Mutations in a minibinder designed against Gar1

The target is the H/ACA RNA-protein complex protein Gar1 from the Asgard group.

Target sequence, possibly a single domain of the protein: MKKLGKVVVITNKGDLLVRTSKPIRLNSRIVNQELKTVGKAVDIIGPVSAPYIVVNTRQAEATAKKDETLYLFRSEPRQKTSRGKKAISSKKKRTKK

Starting binder sequence: GRYVIVFRRESERAYRRALRRARRLIRRLSGEDRRRRLEILEAVLDLIEREPEVKEFYFRIDV

Predicted starting complex, target first:
């Protein structure tokens, strides 16, 4: 789970502006510390080097608060292929069904 | 279409033009989309005021 940044603004319609110093991909799922969905990153505004992320909360499982730290739901992006997995793959190829 | 508006602090004339342009484009949206984008624009203007060290703010709108 990767830290995104803090909620700076909550609009009347429930959109969030989250301060970040990290590049993010649009449509990323945004979660709180309990891994509940808060929303989806739908826009990027502000300075290029330190943007604000606009988060739509239409399908949120939890409500965010001002100054709350939010996270990207991909704290483990790599499923590193282990050395044992390589060995297993070789043996599996020989038992083709 | 997709538009990018840049608010530049260094020129008040350019800043006011960008604001006018952003509002004009937002008026082409309808209903709830317009209200939501207006609220985001107002939040942007507040953030610009609170961050005097930042010279350019990017704002996007898809109409």
């Amino acid at each position: 789970m990767k830290k995104l940044g803090k909620v700076v603004v909550i609009t009347n319609k429930g959109d969030l502006l989250v301060r970040t110093s990290k590049p993010i991909r649009l449509n990323s799922r945004i979660v709180n510390q309990e891994l509940k969905t808060v929303g989806k990153a739908v826009d990027i505004i502000g300075p290029v080097s330190a943007p604000y992320i606009v988060v739509n909360t239409r399908q949120a499982e939890a409500t965010a608060k001002k100054d709350e730290t939010l996270y990207l739901f991909r704290s483990e992006p790599r499923q590193k292929t282990s050395r044992g997995k390589k060995a297993i793959s070789s043996k599996k190829k020989r038992t083709k069904k | 279409g997709r538009y990018v508006i840049v608010f530049r602090r260094e020129s008040e004339r350019a800043y006011r033009r960008a604001l006018r342009r952003a509002r004009r484009l937002i008026r082409r949206l309808s209903g709830e989309d317009r209200r939501r984008r207006l609220e985001i624009l107002e939040a942007v203007l507040d953030l610009i005021e609170r961050e005097p060290e930042v010279k350019e703010f990017y704002f996007r709108i898809d109409v």

Every structure and every effect on binding described here is computed rather than measured.

The first mutant is Gly1Ser/Ile48Met/Ile61Val, and its predicted binding is weaker than that of the starting design. The mutations lie in the binder's first strand, second helix and second strand, respectively, and none of these positions holds a lasting contact with the target before or after. Elsewhere, binder Glu51 loses its packing against target Tyr52, and binder Tyr58 its packing against target Val48. The effect appears indirect and cannot be assigned to any one mutation. The starting design remains the running best.

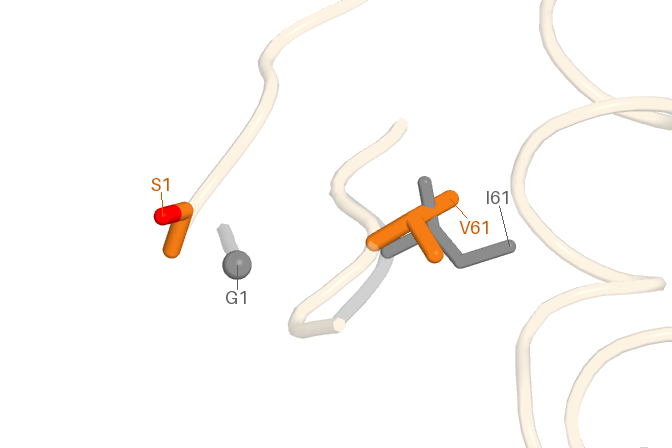
Gly1Ser and Ile61Val, with old side chains in gray and new ones in orange; target residues, blue in these close-ups, are too distant here to be drawn. These views use one predicted model apiece and draw its polar contacts as dashes; the description keeps to bonds found in a majority of the models.

Ile61Val, applied alone to the starting design, yields a binder predicted to be tighter. Neither isoleucine nor the smaller valine engages the target steadily from this site in the second strand, so the contacts do not explain the gain. The result does suggest that the preceding loss arises from one or both of the other mutations. Ile61Val is carried forward in the new running best.

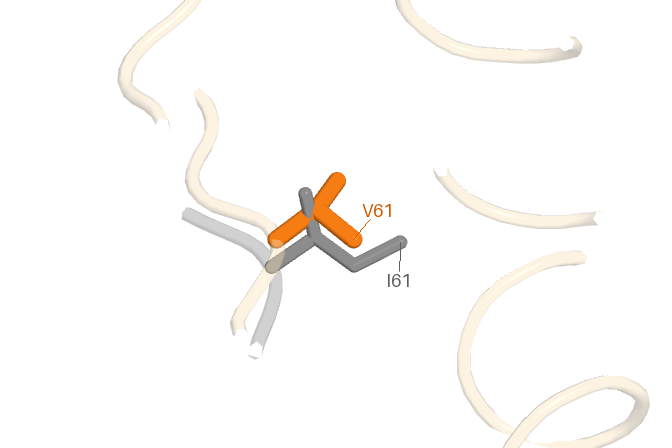
Ile61Val, with no target residue near enough to be drawn.

When Arg60Ile is introduced into the running best, predicted binding is greatly weakened. Arg60, in the binder's second strand, forms a salt bridge with target Asp43, whereas the mutant cannot be placed reliably on the target. Isoleucine offers a carboxylate neither charge nor a side-chain hydrogen bond, and loss of the ion pair is the likely cause.

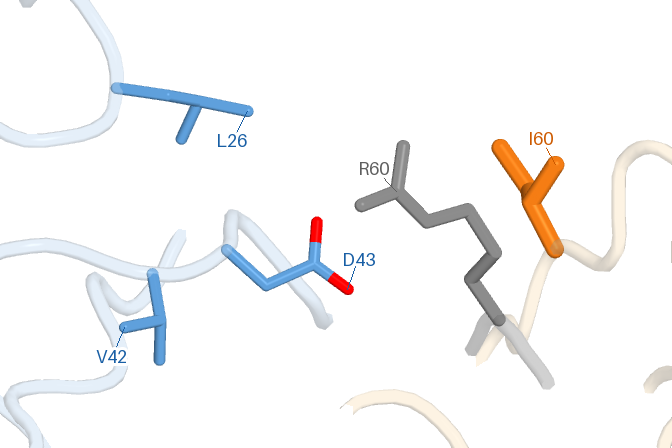
Arg60Ile, with target Leu26, Val42 and Asp43.

The modelled interaction of the Ile40His mutant loses much strength against the running best. Ile40, in the binder's second helix, only grazes target Asp15, Ile45 and Val54, yet with histidine no dependable bound arrangement emerges. A polar ring may be poorly suited to lie beside the aliphatic side chains of the target's strands, even where the original contact is light.

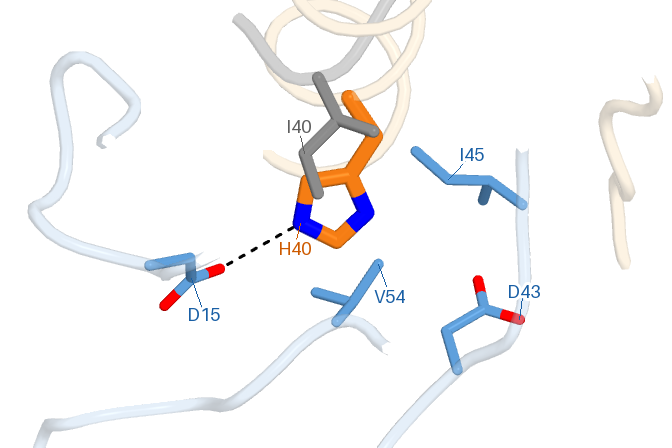
Ile40His, with target Asp15, Asp43, Ile45 and Val54.

Binding after Glu51Tyr is predicted to be far weaker. From the loop following the binder's second helix, Glu51 forms a salt bridge with target Arg19 and both hydrogen-bonds to and rests against target Tyr52. The mutant has no well-defined position on the target. Tyrosine can still form hydrogen bonds, but it is bulky and neutral, which suggests that this site depends on a suitably placed carboxylate.

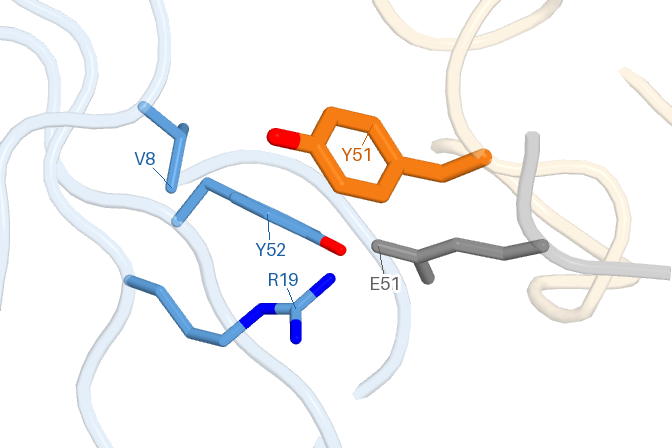
Glu51Tyr, with target Val8, Arg19 and Tyr52.

Glu56Trp, applied to the running best, yields a binder expected to be much looser. Glu56, in the binder's second strand, makes only glancing contact with target Pro47, and the placement of the mutant is uncertain. So slight a contact does not account for the loss; either the added bulk or the missing charge could matter.

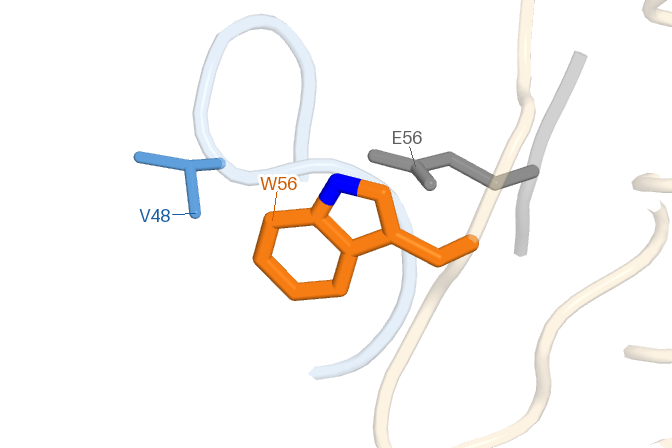
Glu56Trp, with target Val48.

When Tyr58Trp is introduced, computed binding is sharply weakened. Tyr58, also in the binder's second strand, makes a main-chain hydrogen bond with the backbone of target Gly46 and lies against target Val48. Tryptophan preserves the hydrogen bond but packs against target Gly46 and Pro47 instead. Binder Phe57 loses its contact with that proline and binder Arg35 its packing with target Lys13, although binder Leu47 gains a contact with target Leu17. The larger ring seems to disturb the fit around the target loop, and the backbone bond alone is apparently not enough.

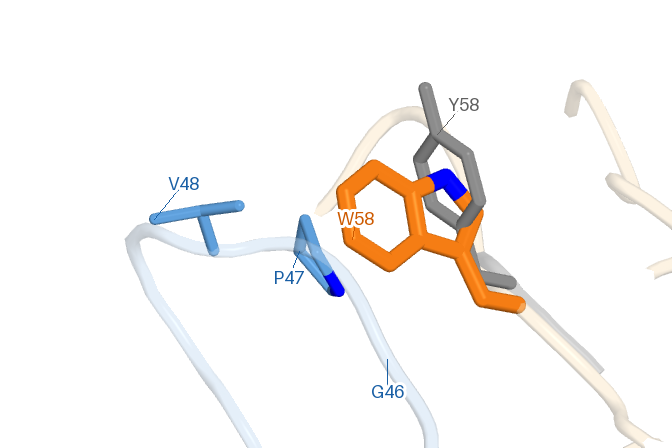
Tyr58Trp, with target Gly46, Pro47 and Val48.

The predicted interaction of the Leu19Arg/Arg37Met/Val63Ala mutant falls far below that of the running best. Binder Leu19, in the first helix, and Val63, at the end of the second strand, have no persistent target partner, while Arg37, in the second helix, pairs with target Asp43. No reliable complex is obtained for the mutant. Removal of the salt bridge is a plausible cause, but the other mutations might harm the binder's own fold, and the effects cannot be separated.

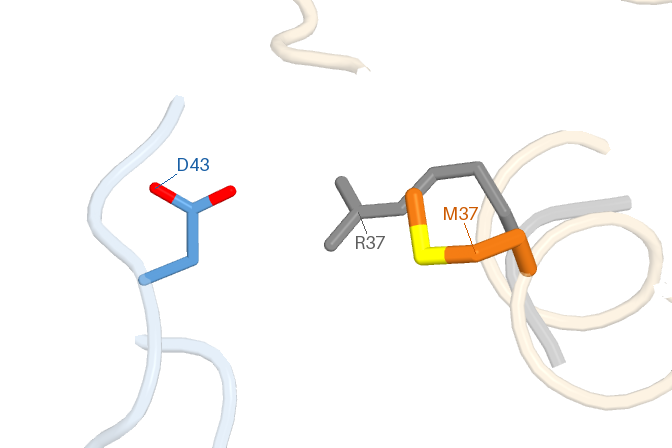
Arg37Met, with target Asp43.

Binding after Leu47Met is computed to be much weaker. Leu47, in the binder's second helix, sits against target Val9 and Tyr52, and with methionine the binding mode becomes uncertain. Both residues are hydrophobic and similar in size, so shape probably matters: branched leucine may fit this surface in a way that a more flexible, unbranched chain does not.

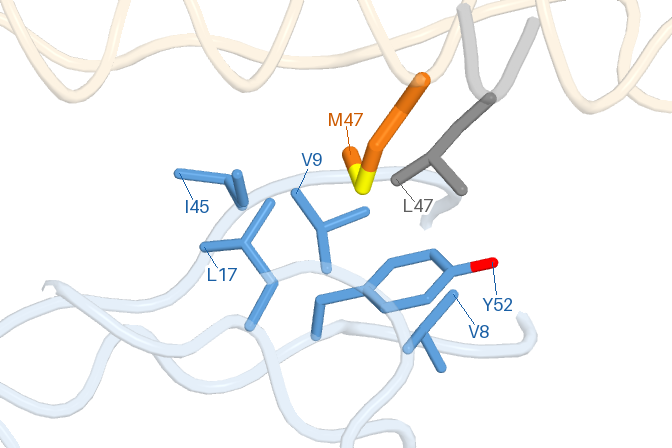
Leu47Met, with target Val8, Val9, Leu17, Ile45 and Tyr52.

Glu56Val yields a far looser binder in the prediction. Valine brushes target Pro47 just as glutamate does. Elsewhere, binder Val44 gains packing against target Ile45, while binder Tyr58 loses its packing against target Val48, an exchange that does not readily explain so large a loss. Since both a small and a large hydrophobic residue fare badly at binder position 56, the charge or polarity of glutamate is a likelier requirement than its size.

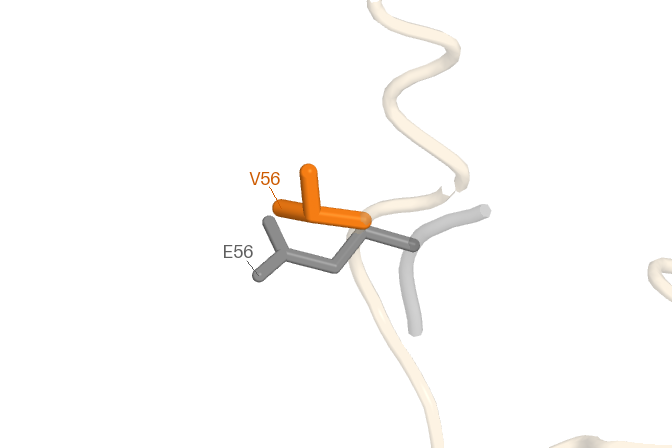
Glu56Val, with no target residue close enough to appear.

When Lys55Glu is introduced into the running best, predicted binding is improved. The residue lies in the loop before the binder's second strand and has no stable target contact in either form, so no direct interaction explains the result. The target is rich in lysine and arginine, and a less positive binder may meet less long-range repulsion. Lys55Glu joins Ile61Val in the running best.

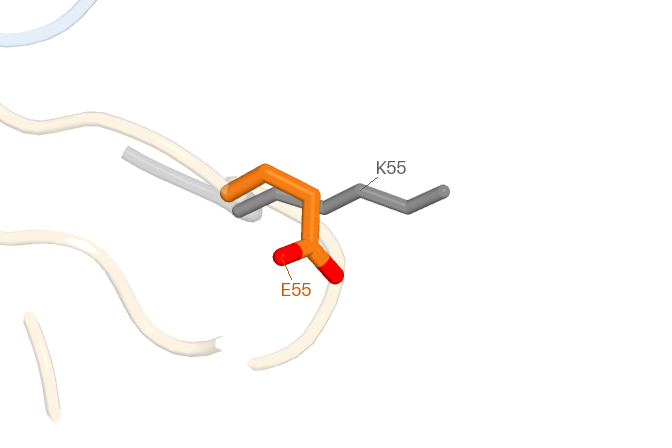
Lys55Glu, with no target residue within drawing distance.

The interaction made by the Arg36Tyr/Ile40Lys/Arg60Asn mutant is predicted to lose a great deal of strength. In the running best, Arg36 of the second helix lies along target Lys13 and pairs with target Asp15, binder Ile40 rests on target Val54, and binder Arg60 pairs with target Asp43. The mutant finds no convincing position on the target. It removes partners for the target's aspartates and puts a charge on a hydrophobic contact. This agrees with the earlier losses at binder positions 40 and 60, but the share of each mutation is unknown.

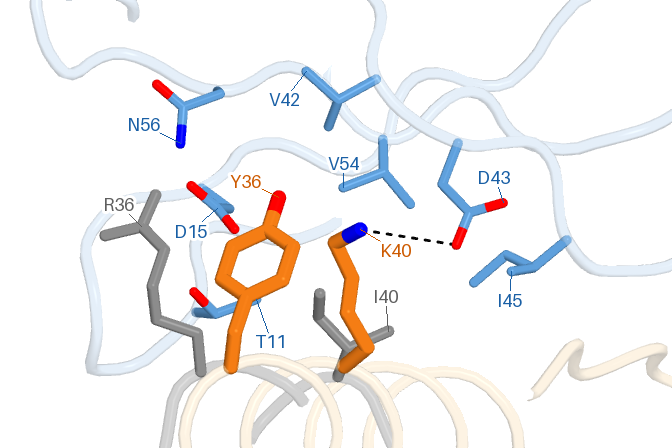
Ile40Lys and Arg36Tyr, with target Thr11, Asp15, Val42, Asp43, Ile45, Val54 and Asn56.

Binding after Arg37Gln/Glu51Asp/Phe57Leu is expected to be far weaker. Beforehand, binder Arg37 pairs with target Asp43, binder Glu51 engages target Arg19 and Tyr52, and Phe57 of the binder's second strand covers target Gly46, Pro47 and Tyr52. The mutant complex is too uncertain for new contacts to be read. Each substitution looks mild, but glutamine lacks the charge, aspartate has a shorter reach, and leucine has no aromatic face. Any of these could contribute.

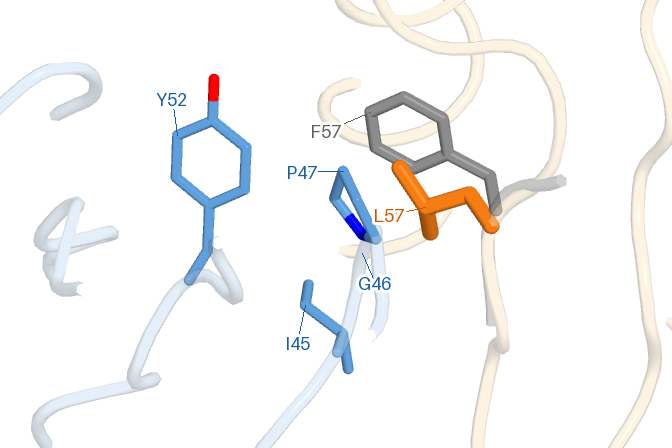
Phe57Leu, with the mutant laid onto the earlier design's pose beside target Ile45, Gly46, Pro47 and Tyr52.

Arg35Glu yields a binder predicted to be about equivalent to the running best. Arg35, in the binder's second helix, packs against target Lys13, bringing like charges together. Glutamate keeps the packing and forms a salt bridge. The lack of a clear gain may reflect the modest worth of a surface ion pair, whose partners are already well solvated by water. The running best is unchanged.

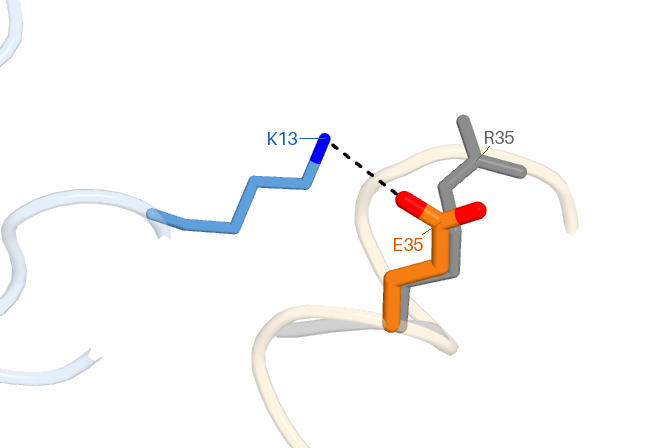
Arg35Glu, with target Lys13.

When Ile48Met alone is introduced into the running best, modelled binding is greatly weakened. Neither side chain makes steady contact with the target from this position late in the second helix, but binder Phe57 loses its packing against target Tyr52. That hints at a local rearrangement without fully explaining the size of the loss.

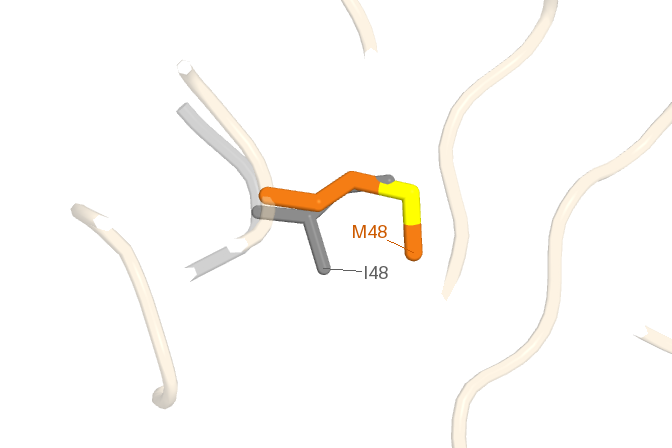
Ile48Met, with no target residue near enough to be shown.

The predicted interaction of the Arg35Glu/Val44Leu/Ile48Met mutant gains greatly in strength over the running best. All three mutations lie in the binder's second helix. Glu35 again replaces a like-charge approach to target Lys13 with a salt bridge. Where Val44 only skims target Ile45, Leu44 packs against target Ile45 and Tyr52, and Met48 reaches target Pro47 and Tyr52, which Ile48 does not. Binder Leu47 gains contact with target Val8, binder Phe59 gains contact with target Ile45, and binder Arg50 no longer lies close to the like charge of target Lys66. Binder Phe57 again loses its packing with target Tyr52, so that loss need not be damaging in itself.

Since Arg35Glu alone is about neutral and Ile48Met alone is strongly unfavorable, the outcome appears to depend on context. The longer Leu44 may seat the helix so that methionine can join a continuous hydrophobic patch, although Val44Leu is never examined alone and cannot be given the credit. All three mutations are carried forward.

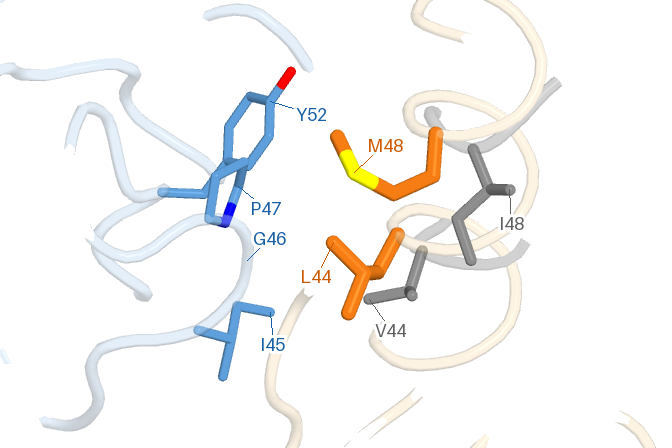
Val44Leu and Ile48Met, with target Ile45, Gly46, Pro47 and Tyr52.

The best design overall is Arg35Glu/Val44Leu/Ile48Met/Lys55Glu/Ile61Val. Its interface is modelled with confidence, and it is predicted to bind far better than the starting design.

Final binder sequence: GRYVIVFRRESERAYRRALRRARRLIRRLSGEDRERRLEILEALLDLMEREPEVEEFYFRVDV

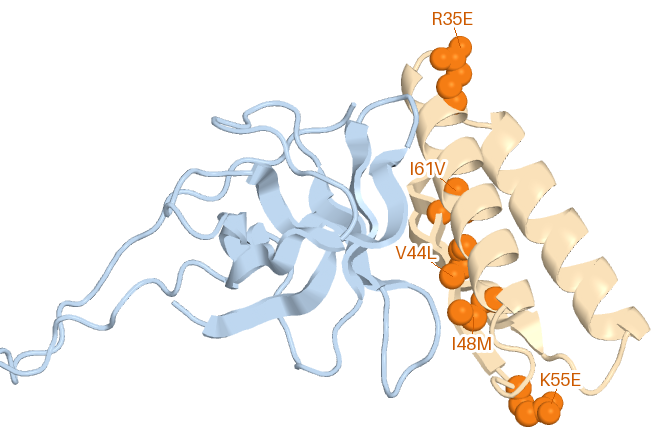
The whole final complex, with the target in pale blue, the binder in pale orange and the side chains that differ from the start as orange spheres.

Against Gar1, the predictions favor a binder that covers the hydrophobic surface formed by target Val8, Val9, Ile45, Pro47, Tyr52 and Val54. The binder's second helix does so with Ile40, Ala43 and a branched Leu47, along with Leu44 and Met48 in combination. Its second strand adds the aromatic residues Phe57, Tyr58 and Phe59 along target Ile45 to Val48, with a backbone hydrogen bond from binder Tyr58 to target Gly46.

Around this patch, the predictions favor complementary charges: binder arginines at 37 and 60 for target Asp43, an arginine at 36 for target Asp15, and a glutamate at 51 for target Arg19 and Tyr52. Of these binder positions, 51 and 60 have the support of single mutations. Binder Glu39 hydrogen-bonds to target Thr11 and the backbone of target Asn12 and Lys13 in both the starting and final designs, though its contribution is untested. Glutamates at binder positions 55 and 56 and valine at 61 are also favored, despite little or no contact.

The predictions disfavor removing the charge at binder positions 51, 56 or 60, placing a polar or charged residue at 40, enlarging Tyr58 to tryptophan, and introducing methionine at 47, or at 48 without the accompanying helix mutations.